Student: An arginine near the start of this target, an N-acetyltransferase from Bacteroidota, has binder residues gathered all around it. How does it fit into the site?

The target sequence is: MDNERIIVQLELSEQRGMFFIEKEGEKIAFMTFRYSDNFHIIVDHTRVNDTYRNKGYAKLLLEHMVNYAKKNQFIIIPVCSFVSYELSHNPDYKNLAKE

The starting minibinder is: QRRLSESELSAESRRRAVRLLRDLFFVPEDAEVEVVDASVDPNDPEIVLFRLRVRHRGEVYRGTVRIRRPTGRPVEASLESGGHDFRALRRALQ

Modelled complex:
Amino acid sequence: MDNERIIVQLELSEQRGMFFIEKEGEKIAFMTFRYSDNFHIIVDHTRVNDTYRNKGYAKLLLEHMVNYAKKNQFIIIPVCSFVSYELSHNPDYKNLAKE
Amino acid sequence: QRRLSESELSAESRRRAVRLLRDLFFVPEDAEVEVVDASVDPNDPEIVLFRLRVRHRGEVYRGTVRIRRPTGRPVEASLESGGHDFRALRRALQ
Repeated sequence: MDNERIIVQLELSEQRGMFFIEKEGEKIAFMTFRYSDNFHIIVDHTRVNDTYRNKGYAKLLLEHMVNYAKKNQFIIIPVCSFVSYELSHNPDYKNLAKE
Repeated sequence: QRRLSESELSAESRRRAVRLLRDLFFVPEDAEVEVVDASVDPNDPEIVLFRLRVRHRGEVYRGTVRIRRPTGRPVEASLESGGHDFRALRRALQ
């Protein structure tokens, strides 16, 4: 059983951002977004390295992304399939996505 | 990297770093957050790295925020995660 603490990191620039999880210097999971305008972000990529799949990392990153969007009053434009599916099928994420 | 003394690091700068960490990682209101130290980034003298400690319900979590000094904008941040505890309360209240 692995009870190690996970380090969630956020990189930001003026044009984009990335939430990611790193182990031993490697980004093992990430989710990226771009600013579209003052009220929207485009969430365009989600990746989890194969050896780290099924550990809840993509959902953890999405939780951070969603809370970031709420905190900054952004509406999410989901471009990647994982985020598009989760935002349309999870009632906890109601009113966060365009369409 | 060069550490910053108390005379070089204002109370306002410490409060900003704490506020940014709380907001970026949804740190609960009942957690204590404090700056442990700060240093100038060796590759960019406009960037200050703040190292922070979050104490919540008997657990200690280490975090960082890198802030560009002229603007106060965060450029990087990290927090040790205890799983989902920090997220649920904030989300439920919205």

Tutor: That is target R5. Every structure and outcome here is a computed prediction, not a laboratory measurement. R5 forms salt bridges with binder E59 and E80, rests against Y61 and hydrogen bonds to the backbone of V60. Nearby, the binder's fourth strand pairs with a target strand, joining the backbones of binder V75, A77, L79 and S81 to target L12, L10, V8 and I6. Binder L24, F25 and F26 cover a patch that includes target V8, L10, H64 and Y68.

Student: What happens with E59→G and E80→K?

Tutor: Predicted affinity is far lower. Both acids that paired with target R5 are gone, and the lysine brings a like charge near it. That is a likely cause, though the candidate has no reliable bound structure and the substitutions cannot be judged separately.

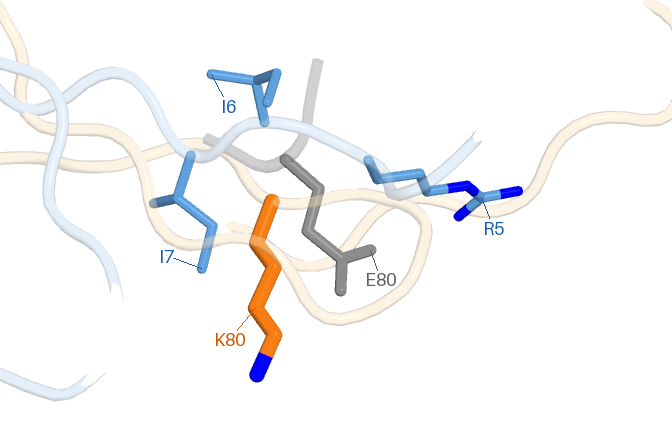
E80→K is overlaid on the earlier pose, with the old side chain gray, the new one orange and target R5, I6 and I7 blue. The close-ups each come from a single predicted structure, whose polar contacts are dashed; the discussion ignores those that don't recur across predictions.

Student: And A77→I with E80→R?

Tutor: Computed binding goes down sharply, leaving no trustworthy placement. Arginine replaces a partner of target R5 with a charge that should repel it. Isoleucine can still make alanine's backbone bond to target L10, although its bulk might crowd the pairing.

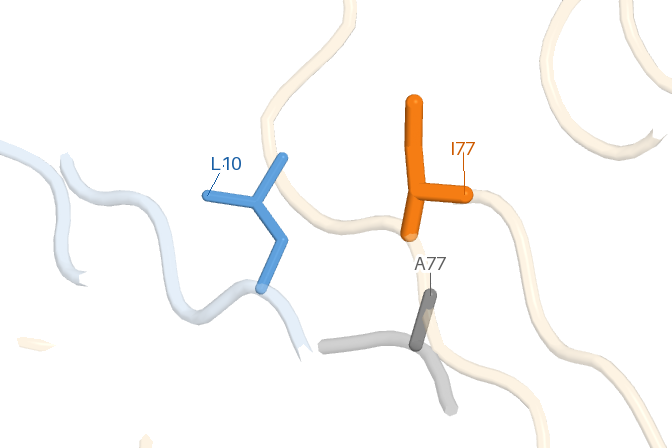
A77→I is shown beside target L10.

Student: What does Y61→E do alone?

Tutor: It is predicted to destabilize the complex severely. Tyrosine lay against target R5, and the new contacts are uncertain. An acid could attract arginine, so the result suggests that the ring supplies something charge cannot, perhaps a flat packing surface or support for the binder's fold.

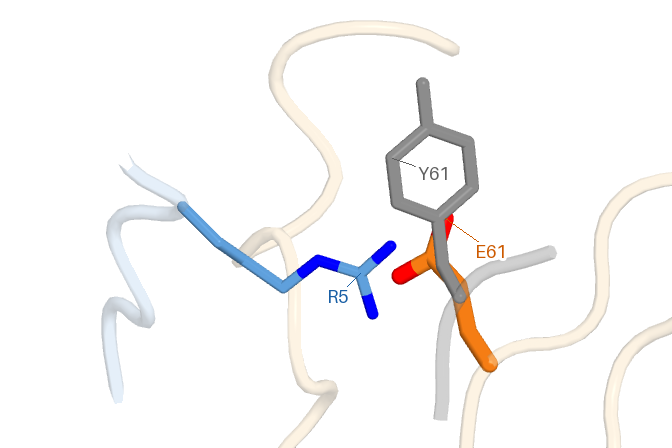
Y61→E appears next to target R5.

Student: How about S78→A with L79→R?

Tutor: The pair is predicted to diminish binding greatly. Binder S78 touched target Q9, and L79 bonded to the backbone of target V8. No dependable arrangement emerges, but a charge in place of leucine may disturb the middle of the paired strand.

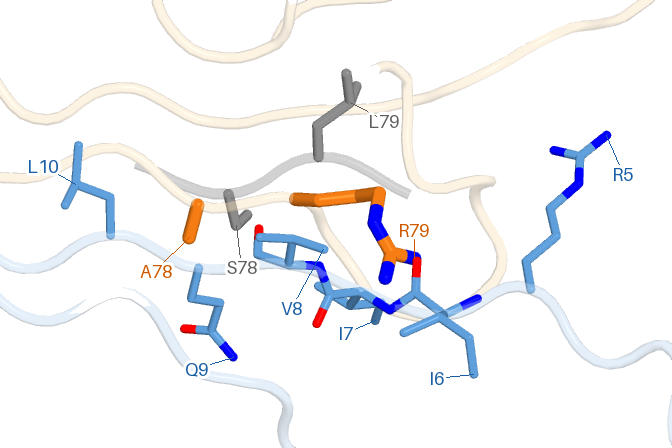
L79→R and S78→A are overlaid on the earlier pose along target R5 through L10.

Student: And S78→K by itself?

Tutor: Predicted affinity is much lower. The small serine fitted against target Q9, and a long, positive side chain may suit that spot poorly. Without a credible bound structure, the contacts cannot settle why.

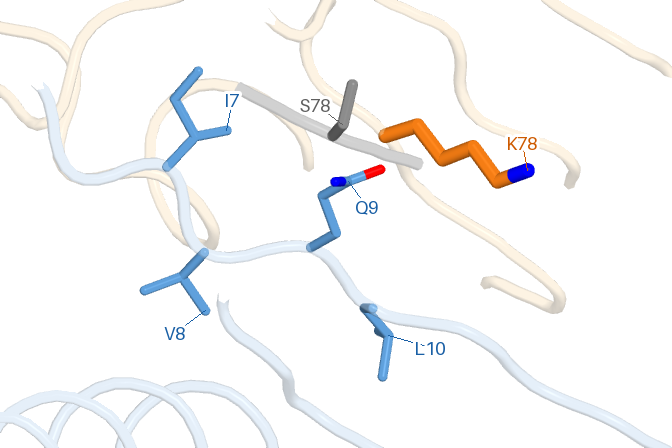
S78→K is shown with target I7, V8, Q9 and L10.

Student: What comes of F26→M with L79→D?

Tutor: Computed binding goes far down, and the binder's position becomes uncertain. Methionine gives up the ring that lay against target H64 and N67. Aspartate, charged and poorly suited to strands, lands where the binder pairs with target V8. Either could be responsible.

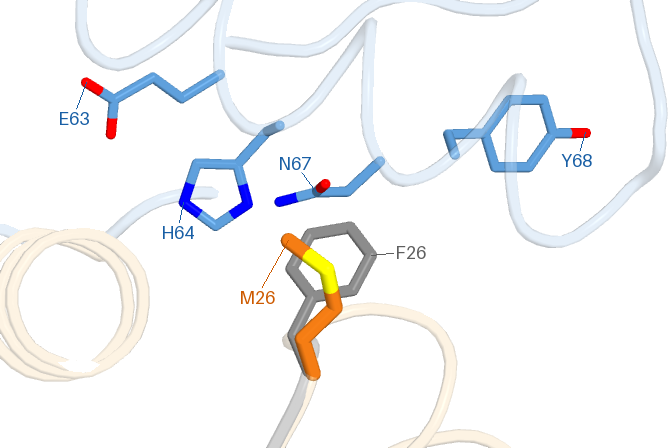
F26→M is overlaid on the earlier pose near target E63, H64, N67 and Y68.

Student: Suppose the substitutions are E76→Y and L79→E?

Tutor: They are predicted to destabilize the complex heavily, with no clear docking. Tyrosine removes an acid that sat close to target E11, which should ease repulsion. Any such benefit may be swamped by again charging position 79, opposite target V8.

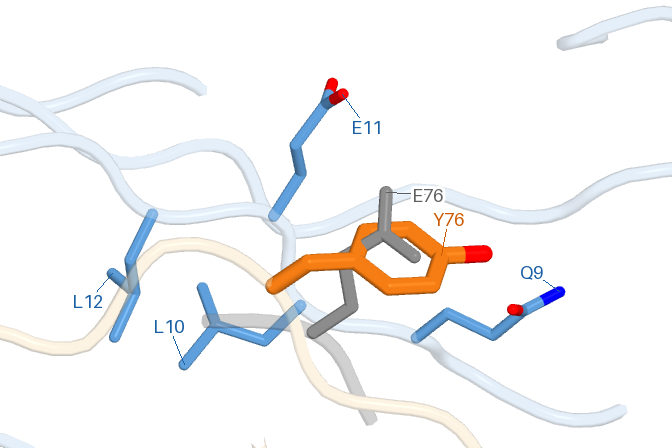
E76→Y appears with target Q9, L10, E11 and L12.

Student: What about V75→I?

Tutor: Predicted affinity is far higher, and this candidate replaces the start as the working design. Isoleucine keeps the backbone bond to target L12 and the branched shape that suits strands, while adding one carbon. The binder shifts: its F25 gains packing against target L10 and F19, and its D23 gains a backbone hydrogen bond with target N72, while its F26 leaves target H64. The benefit may come from this resettling, since the local contact is unchanged.

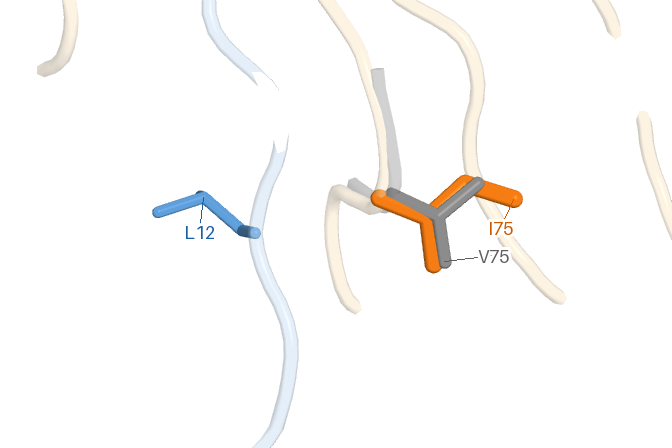
V75→I is shown beside target L12.

Student: On that design, what does S78→R do?

Tutor: Computed binding goes down steeply. Arginine trades serine's contact with target Q9 for packing on target E11 and F20 and a salt bridge to E11, but it also approaches the positive target K27. The binder moves, its L24 leaves target Y68, and backbone hydrogen bonds with target K71 and N72 disappear. The new bridge apparently cannot repay those costs.

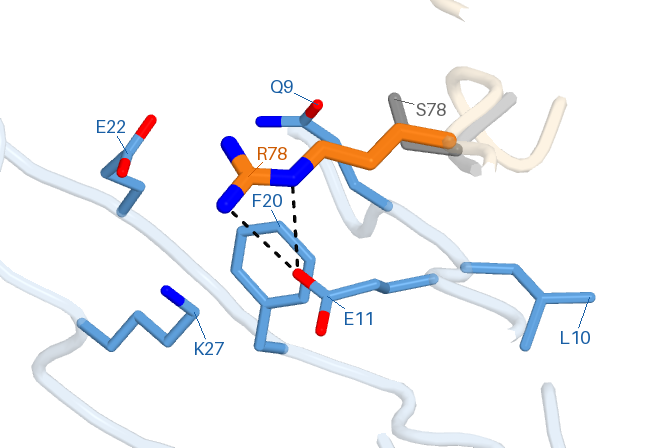
S78→R is shown with the old binder overlaid on the new pose, near target Q9, E11, F20 and K27.

Student: And L79→P with R90→K?

Tutor: This candidate is predicted to diminish binding drastically, and it has no reliable placement. Proline lacks the amide hydrogen used in strand pairing, so it probably disrupts the link to target V8. Binder R90 bridged target E63 and D92, and lysine keeps its charge but has less reach.

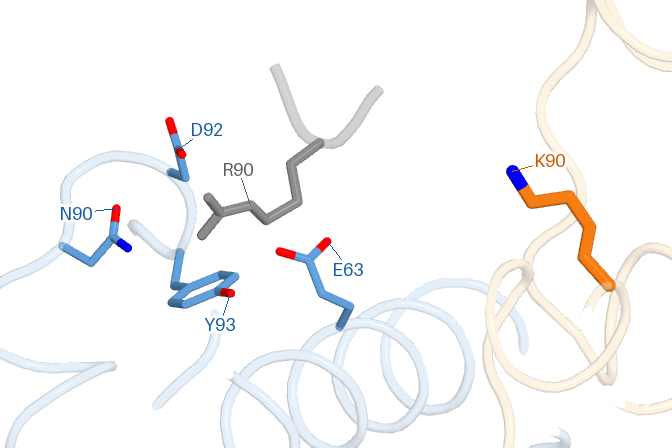
R90→K is overlaid on the earlier pose near target E63, N90, D92 and Y93.

Student: How do D23→A and I75→P fare?

Tutor: Predicted affinity is far lower. Binder D23 had a backbone hydrogen bond with target N72, and I75 paired with target L12. The new contacts are unclear, though a proline in the pairing strand is again a reasonable suspect.

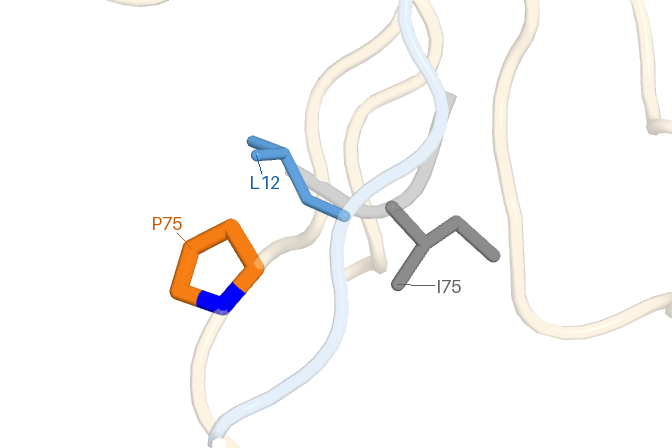
I75→P is overlaid on the earlier pose beside target L12.

Student: What about V60→E with F86→S?

Tutor: Computed binding goes down, plainly but less steeply. Position 60 keeps its backbone bond to target R5. Binder F86 lay against target L60 and E63, whereas serine makes no lasting contact. The binder also shifts, taking its F25 off target L10. Lost hydrophobic packing seems the likelier cause, though the glutamate may contribute.

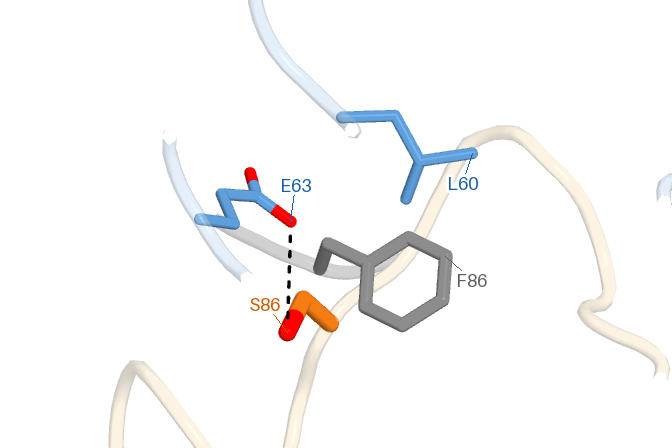
F86→S appears with target L60 and E63.

Student: And P74→E with R91→I?

Tutor: Together they are predicted to destabilize the complex greatly, leaving no convincing pose. Binder P74 rested against target L12, while R91 had no steady partner on the target. Glutamate may suit that leucine poorly, but an effect on the binder's own fold is also possible.

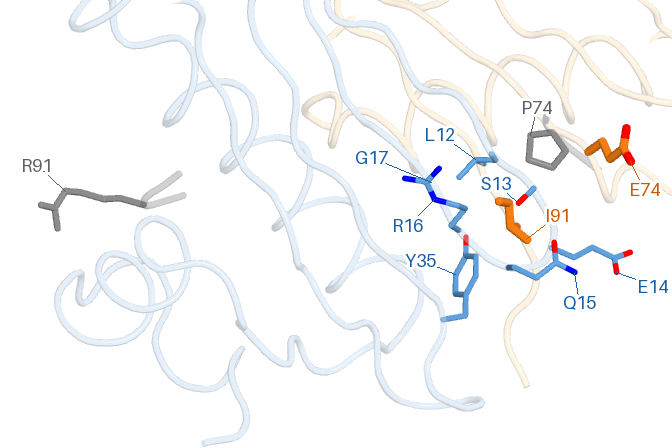
R91→I and P74→E are overlaid on the earlier pose, with target L12 through G17 and Y35.

Student: What follows from E76→A and E80→T?

Tutor: Predicted affinity is much lower, and the bound arrangement is uncertain. Alanine removes the like charge beside target E11, but threonine cannot replace the salt bridge to target R5. That loss plausibly dominates.

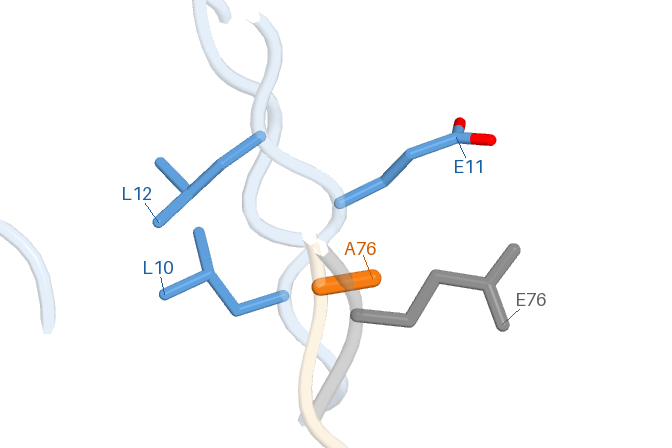
E76→A is shown with target L10, E11 and L12.

Student: How about E59→D with E80→S?

Tutor: Computed binding goes down sharply, with no dependable structure to inspect. Both glutamates bridged to target R5. Aspartate keeps the charge on a shorter arm and serine drops it, so the hold on that arginine probably loosens.

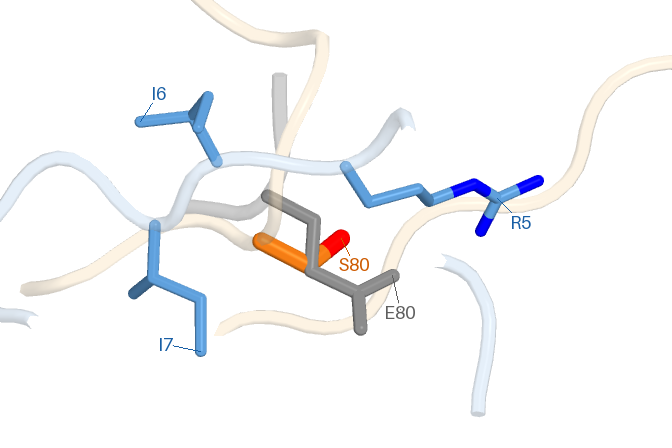
E80→S is overlaid on the earlier pose near target R5, I6 and I7.

Student: What do E76→R and S81→L do?

Tutor: They are predicted to boost binding, and both enter the working design. Arginine turns the like-charge encounter with target E11 into packing and a salt bridge. Leucine keeps serine's backbone bond and packing with target I6 and also reaches target V8. Elsewhere, binder D23 exchanges its bond with target N72 for one with N67 and a salt bridge to K71, while binder F25 loses target L10. Both substitutions make chemical sense, but neither can be credited alone.

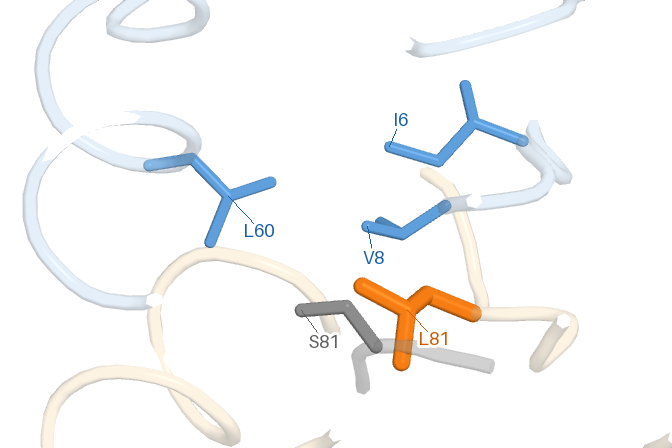
S81→L is shown with target I6, V8 and L60.

Student: Which design comes out best overall?

Tutor: The one carrying V75→I, E76→R and S81→L, whose predicted affinity is far higher than the start's and whose interface is modelled with confidence.

Its sequence is: QRRLSESELSAESRRRAVRLLRDLFFVPEDAEVEVVDASVDPNDPEIVLFRLRVRHRGEVYRGTVRIRRPTGRPIRASLELGGHDFRALRRALQ

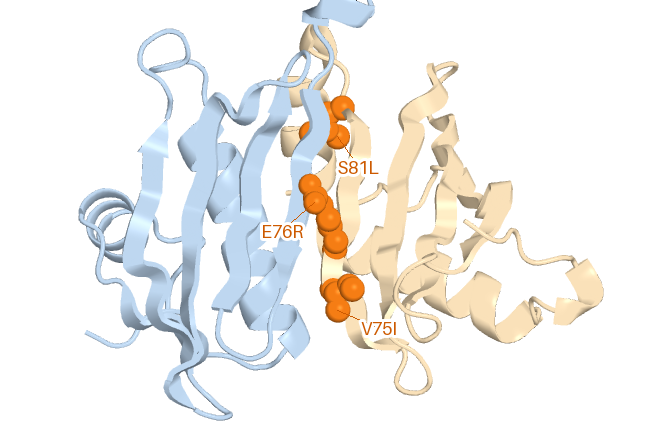
The whole final complex shows the target in pale blue and the binder in pale orange, with side chains that differ from the start as orange spheres.

Student: So what does this target want from a binder?

Tutor: The predictions favor an unbroken strand pairing with target I6, V8, L10 and L12, carried by nonpolar binder residues L81, L79, A77 and I75. Around target R5 they favor glutamates at binder positions 59 and 80 and the aromatic Y61. Binder arginines at 73, 76 and 90 complement target E14, E11 and E63. Hydrophobic binder residues complete the interface, with L24 on target L10 and Y68, F25 on V8 and H64, F26 on E63 and N67, and F86 on L60.

In the binder, the predictions most directly disfavor an acid at 61 and a long, positive side chain in place of the small S78. They also argue against proline at 75 or 79, charge at 74 or 79, and losing the acid at 80 or the ring at 86, although those lessons rest on paired substitutions.